# Exploring a nanobody interface with a Mangrovimonas protein

The target is a T9SS type A sorting domain-containing protein from Mangrovimonas sp., possibly just one domain of it.

Target sequence: MKIKCYYQNQELTVSSQNTITAIHIYDLNGKVFYAIEPKKNNLTISLIDFNMASSVYIVKVQTQQGNFYKKFFVDKRFN

Starting nanobody: EVQLVESGGGVVQPGGSLRLSCVASRIIFRRHAFAWYRQTPGNQRDWLATILIDGSTQYADSVKGRFTVSRDNAKNTVYLQMNSLRPEDTALYYCRDANYGYWGQGTLVTVSS

The two are predicted to dock like this:
């Protein structure tokens, strides 16, 4: 089972063999920037509405088969 | 689908104040983040402020200290309090659901002396 998750051009793309039941995005202090309950295997999330500092963020991808965590970097220079 | 209805726009003199409202329906409001934008003719929409799920706020430098975004989860409403208004604040103001990217119809604010 694979979960693919990557960030590019102010968008976070997530794909999973198992249905995604929730996605949360956190900063390193634990602040939640984004939450959605998509019930899809594939989606693209736009982060343009959030004034995110250049930093590492954590995405939690929740499925019925378990949770997946990944760090991703936001660089405001490439907005 | 999500419906967003802005209101509270109008004509005001420089230095004045207005409070905009955005009523959201067909969503679980407390689980969504919302943003305010504005647009002048011939220009793209400018981001002004975002209110996160936990109620924390972010502002564009151009409006910090003058504008305040807030939310009332019981009324499914997002507010934009605009103080110390200037002629350059004249624009069509939009509410946006940051989770799904839906826009309201906009409400016009005119600041003129």
């Amino acid at each position: 089972m694979k979960i693919k998750c990557y960030y590019q051009n102010q968008e976070l793309t997530v794909s999973s063999q198992n249905t995604i039941t929730a996605i949360h995005i956190y900063d390193l202090n634990g602040k939640v920037f984004y939450a959605i309950e998509p019930k899809k295997n594939n989606l693209t999330i736009s982060l343009i509405d959030f004034n995110m500092a250049s930093s590492v963020y954590i995405v939690k991808v929740q499925t019925q088969q378990g949770n997946f965590y990944k760090k991703f970097f936001v660089d405001k220079r490439f907005n | 689908e999500v419906q967003l209805v802005e209101s509270g726009g109008g004509v005001v003199q420089p230095g004045g104040s207005l409070r905009l409202s955005c009523v959201a329906s067909r969503i679980i409001f407390r689980r969504h983040a919302f943003a305010w934008y504005r647009q002048t003719p011939g220009n793209q929409r400018d981001w002004l402020a975002t209110i996160l799920i936990d109620g924390s706020t972010q502002y564009a430098d151009s409006v910090k200290g003058r504008f305040t975004v807030s939310r009332d989860n019981a009324k499914n409403t997002v507010y934009l309090q605009m103080n110390s208004l200037r002629p350059e604040d004249t624009a069509l103001y939009y509410c946006r659901d940051a989770n799904y990217g839906y826009w309201g119809q906009g409400t016009l604010v005119t600041v003129s002396s």

Numbering runs sequentially along each chain, without an antibody scheme. The target site combines strand residues F33, Y34, A35, I36 and S46 with loop residues K31, E37 and I48 through N51. All structures and binding effects here are computed, and none is measured in a laboratory. Every substitution is in the binder, and each variant is built from and compared with the best design so far.

## R31V

Problem: What does valine do in place of this CDR1 arginine?

Solution: R31V is predicted to be harmless but no improvement, so the starting design stays. The salt bridge to target E37 disappears and valine only grazes target A35, suggesting that this charge pair contributes little.

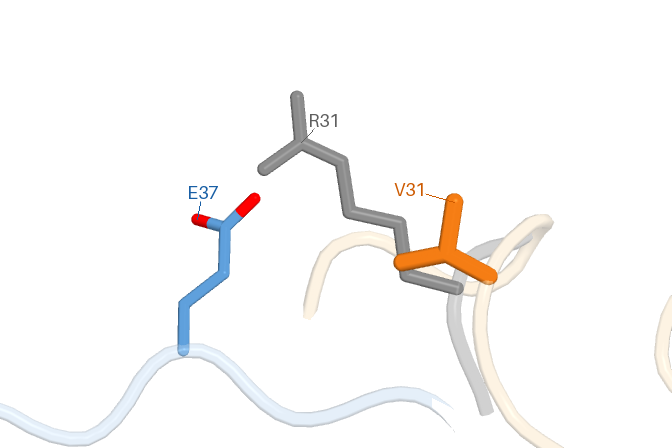
R31V is shown near target E37, with the old side chain gray, the new one orange and target residues blue. In every panel, a dashed line is a polar contact in that particular model; the description keeps to bonds found in a majority of the models.

## D54Q

Problem: How does neutral glutamine fare at this CDR2 position?

Solution: Predicted affinity is about unchanged, and D54Q is not kept. Aspartate only brushes target K31. Glutamine rests against target V32 and binder I53 meets target Y34, with no evident net benefit.

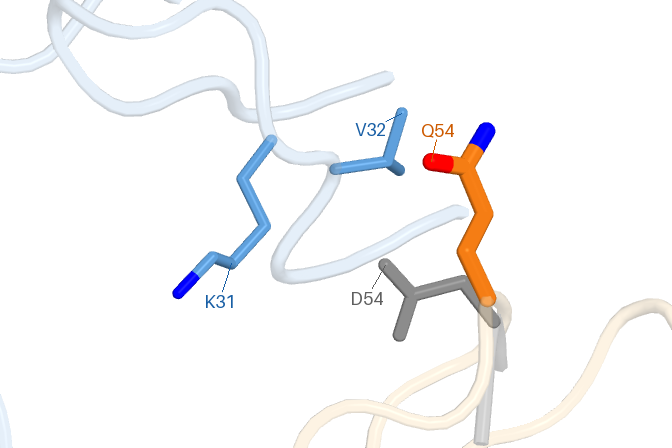
D54Q is shown with target K31 and V32.

## S56D

Problem: What follows from adding a negative charge to CDR2?

Solution: S56D is predicted to be helpful and is carried forward. Serine hardly reaches target K31, whereas aspartate forms a salt bridge with it. Binder D54 now pairs with that lysine too, and binder I53 meets target Y34. Complementary charge probably explains the gain.

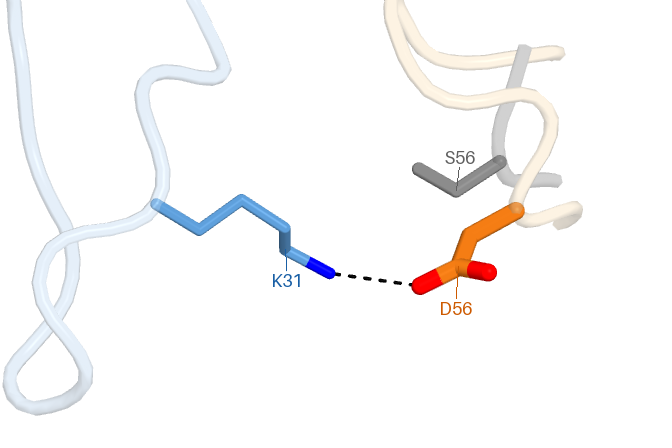
S56D is shown with target K31.

## N99Y

Problem: What does an aromatic ring do at this CDR3 position?

Solution: The calculation favors N99Y, which joins S56D. Asparagine touches target Y34 and hydrogen-bonds to the target A35 backbone. Tyrosine keeps the main-chain bond to Y34, bonds to the target F33 backbone, and lies against target F33 through I36 and F50.

Covering this largely hydrophobic patch apparently outweighs the contacts lost by binder A35, I53 and D54.

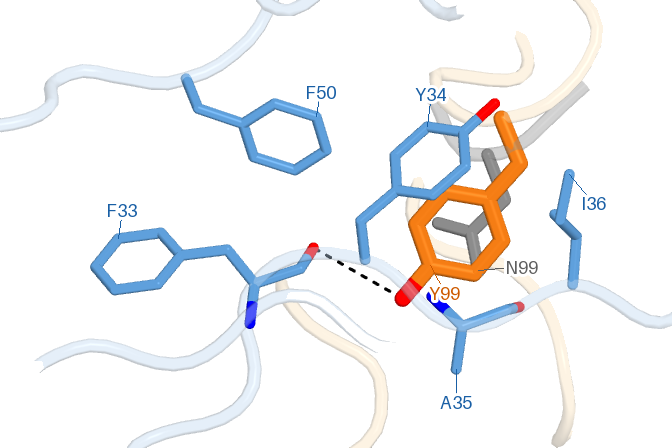
N99Y is shown with target F33, Y34, A35, I36 and F50.

## R30S + I53N

Problem: How do small polar residues fare in CDR1 and CDR2?

Solution: R30S + I53N brings a predicted gain, and both are kept. Binder position 30 has no lasting contact either way, and position 53 gives up touching target V32. Binder A35, Y37 and W47 settle against target D49, while binder A33 leaves target F50. This repacking may help, but neither substitution can be credited alone.

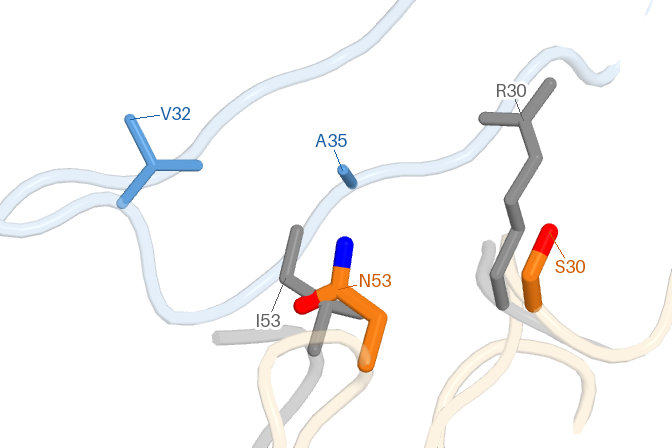
R30S + I53N is shown with target V32 and A35.

## Y100D

Problem: What happens when this CDR3 tyrosine becomes aspartate?

Solution: The predicted effect is strongly negative, and Y100D is dropped. Tyrosine leans on target I36 and hydrogen-bonds to the target E37 backbone. Aspartate holds no steady contact, and framework packing on target D49 weakens. A short, charged side chain seems ill suited to covering isoleucine.

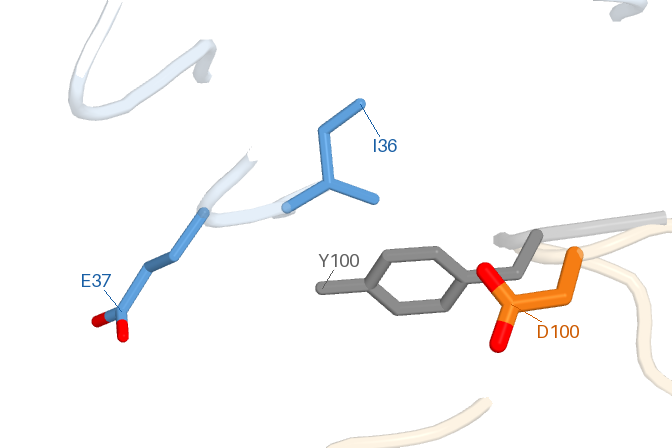
Y100D is shown with target I36 and E37.

## R96G

Problem: What does removing this CDR3 side chain do?

Solution: R96G is predicted to be very harmful and is discarded. Arginine presses against target D49 and forms a salt bridge with it. With glycine, no reliable binding pose emerges, suggesting that the arginine anchors the interface.

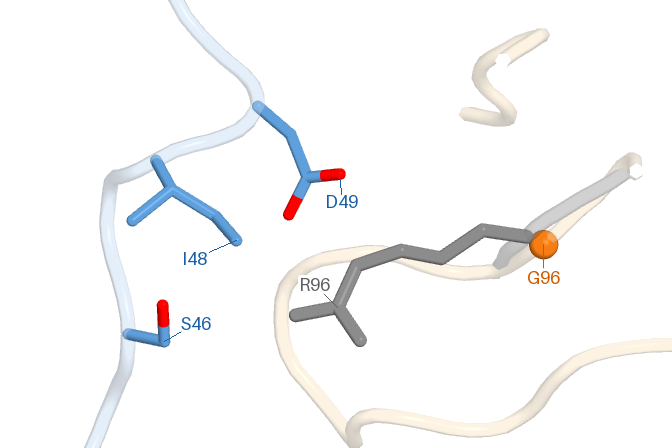
R96G, laid onto the earlier design's pose, is shown with target S46, I48 and D49.

## Y99M + Y100M

Problem: How do methionines compare with these CDR3 tyrosines?

Solution: Predicted affinity is much lower, so the tyrosines stay. Binder M99 retains target Y34 and F50 but loses F33, A35 and I36, while binder M100 finds no stable partner. Flexible chains may replace flat rings poorly, though their separate costs are unknown.

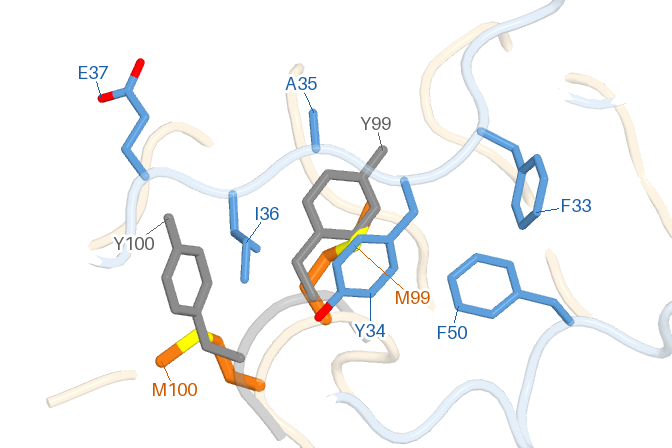
Y99M + Y100M is shown with target F33 through E37 and F50.

## Y99N

Problem: What does restoring the original CDR3 asparagine do?

Solution: Y99N gives a large predicted loss and is set aside. Asparagine keeps target Y34 and bonds to the target A35 backbone, but the ring's broad packing vanishes. Binder W47 also loses target D49, and binder T50 loses target F50, so the ring may steady neighboring contacts.

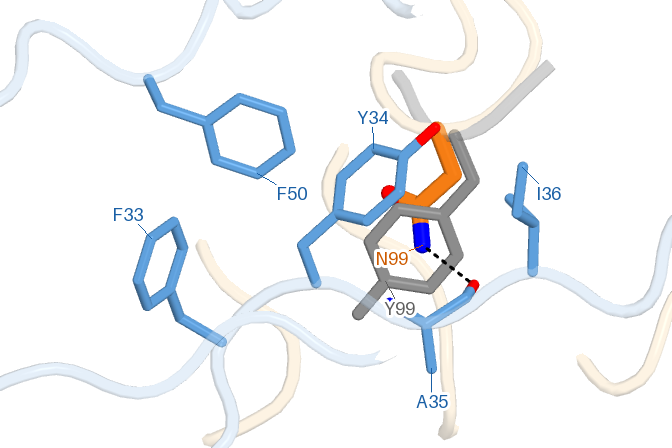
Y99N is shown with target F33 through I36 and F50.

## D54S + D56G

Problem: What follows from neutralizing these CDR2 aspartates?

Solution: The calculation strongly disfavors the pair, and it is not kept. In the best design so far, each aspartate forms a salt bridge with target K31, while the variant has no dependable pose. Lost charge pairing is a plausible cause, and glycine may also loosen the loop.

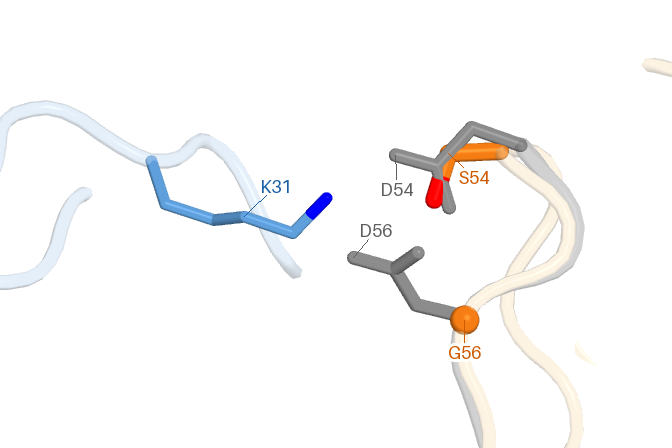
D54S + D56G, laid onto the earlier design's pose, is shown with target K31.

## Q58R + Y100R

Problem: How do arginines fare here in CDR2 and CDR3?

Solution: This variant is dropped, with much lower predicted affinity. Binder position 58 trades its packing and backbone bond at target N51 for similar contacts at F50. Binder R100 lets go of target I36 and E37. Losing the tyrosine could suffice to explain this, leaving Q58R's effect uncertain.

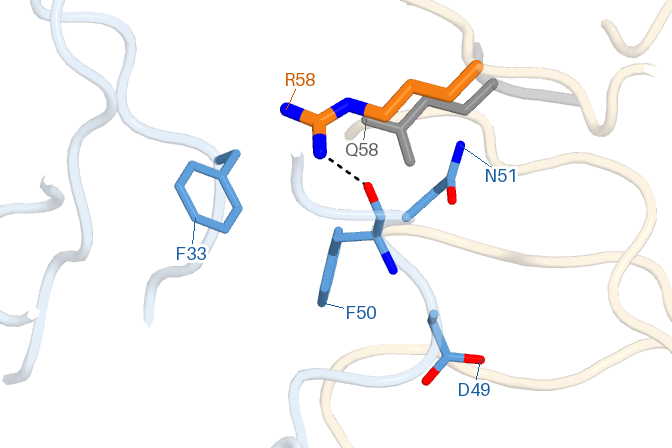
Q58R is shown with target F33, D49, F50 and N51.

## R31I + L52R

Problem: What happens when CDR1 loses an arginine and CDR2 gains one?

Solution: The predicted effect is sharply negative, so neither is kept. No trustworthy pose remains. Previously, binder R31 pairs with target E37, and binder L52 nestles against target F33 and F50. Since R31V is tolerated earlier, a charge against those rings is the likelier, though unproven, cause.

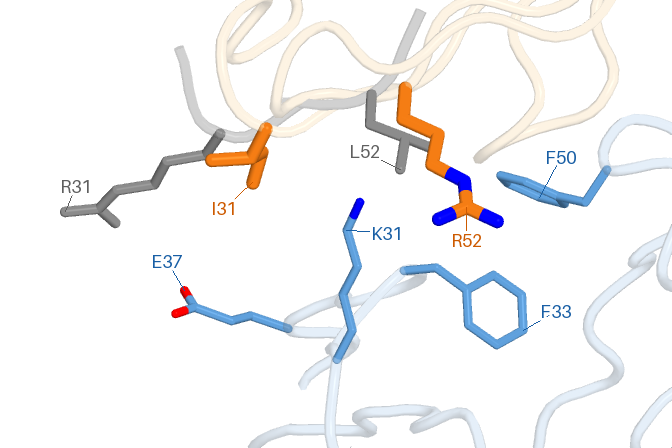
R31I + L52R is shown with target K31, F33, E37 and F50.

## Y99G

Problem: How does glycine behave at this CDR3 position?

Solution: Y99G is strongly disfavored by the calculation and discarded. Packing across the target's hydrophobic patch disappears, and the glycine backbone bonds to target S46 and D49 instead. The shifted pose suggests that tyrosine helps position the binder.

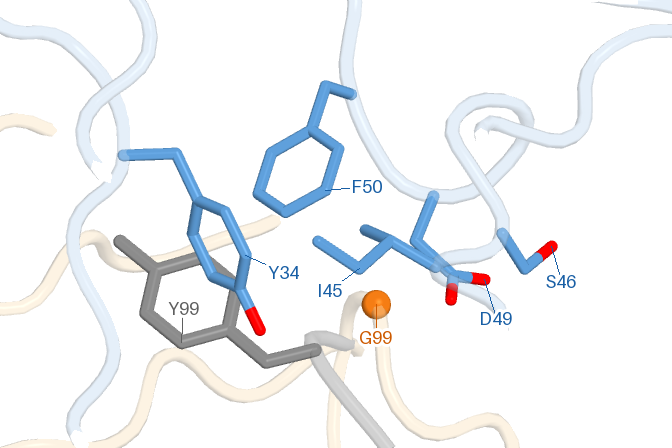
Y99G is shown with target Y34, I45, S46, D49 and F50, the old binder laid onto the new pose.

## R31N + D56N

Problem: What do asparagines do in place of these CDR1 and CDR2 charges?

Solution: A large predicted loss follows, and the best design so far stands. Binder N31 gives up target E37 and just skims target A35. Binder N56 touches target K31 without a salt bridge. The earlier single substitutions point toward D56N as the costlier change, but it is not isolated.

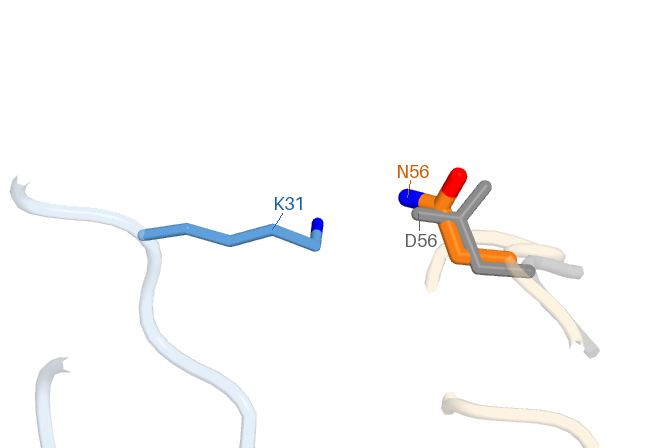
D56N is shown with target K31.

## R96K

Problem: How does lysine compare with arginine in CDR3?

Solution: R96K is predicted to be harmful, though less so than R96G, and arginine stays. Lysine preserves the packing and salt bridge with target D49, so the contacts do not explain the loss. Arginine's flat guanidinium group may offer better hydrogen-bond geometry.

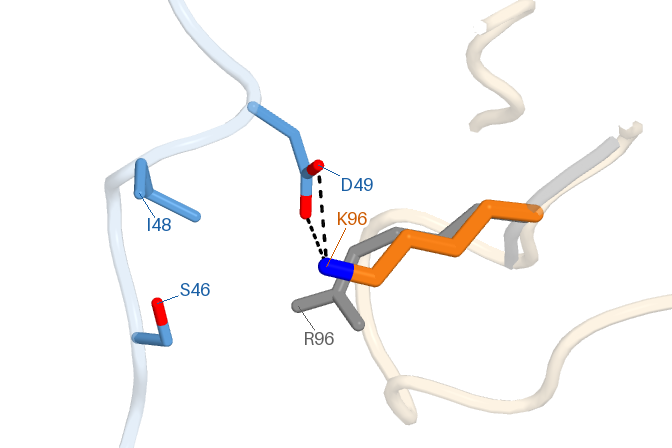
R96K is shown with target S46, I48 and D49.

## L52I + Y100M

Problem: What does this hydrophobic exchange in CDR2 and CDR3 do?

Solution: Predicted affinity is far lower, and the pair is dropped. Like leucine, binder I52 sits against target F33 and F50, but binder M100 loses target I36 and E37. That implicates the missing tyrosine without clearing L52I.

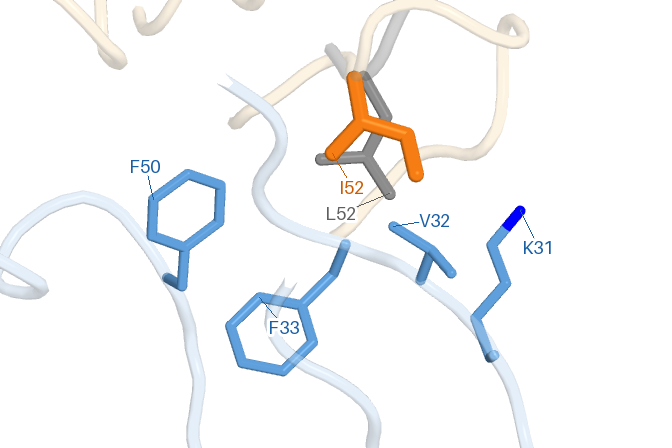
L52I is shown with target K31, V32, F33 and F50.

## Y99L

Problem: How does leucine compare with this CDR3 tyrosine?

Solution: Y99L is predicted to be very harmful and is not kept. Leucine retains target Y34 and I36 but loses A35, F50 and all contact with F33. Hydrophobicity alone seems insufficient without tyrosine's reach, flat ring and hydroxyl.

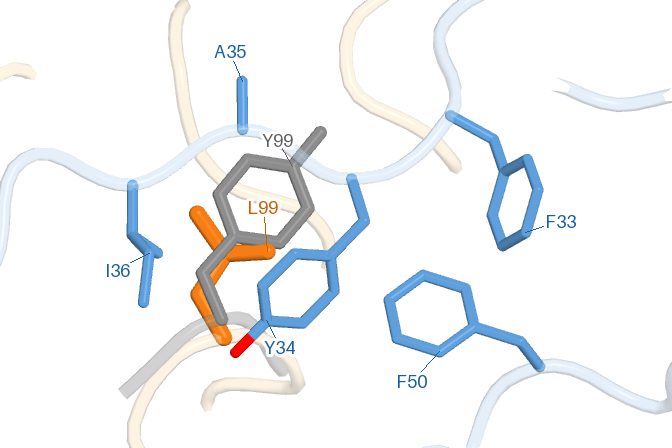
Y99L is shown with target F33 through I36 and F50.

## The resulting design

The overall best is R30S + I53N + S56D + N99Y, with a confidently modelled interface and much higher predicted affinity than the start.

Final sequence: EVQLVESGGGVVQPGGSLRLSCVASRIIFSRHAFAWYRQTPGNQRDWLATILNDGDTQYADSVKGRFTVSRDNAKNTVYLQMNSLRPEDTALYYCRDAYYGYWGQGTLVTVSS

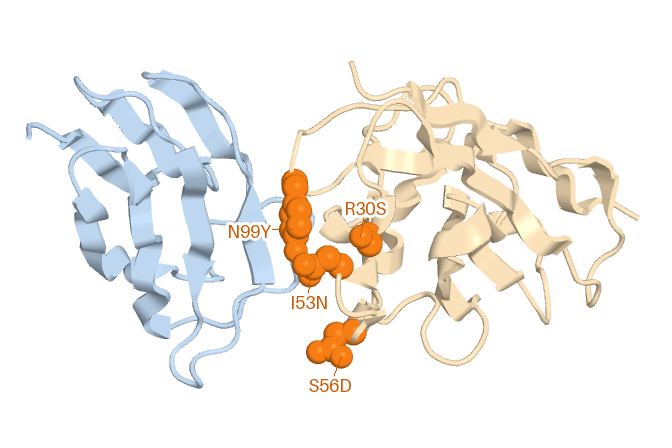
The whole final complex shows the target in pale blue, the binder in pale orange and side chains that differ from the start as orange spheres.

## What this target wants

The predictions favor tyrosine at binder position 99, spanning target F33 through I36 and F50, and tyrosine at 100, covering target I36. They favor arginine at 96 against target D49, and aspartate at 56, alongside binder D54, facing target K31.

Binder L52 supplies hydrophobic packing on target F33 and F50, while binder Y37, W47, T50 and Q58 hydrogen-bond to the target's D49 to N51 loop. These roles rest mainly on modelled contacts. Binder R31's salt bridge appears dispensable, at least in the starting design.

The calculations argue against replacing either CDR3 tyrosine with the non-aromatic residues tried, or exchanging binder R96 even for lysine. Less certainly, they disfavor removing the negative charge facing target K31 or placing a charge at binder position 52.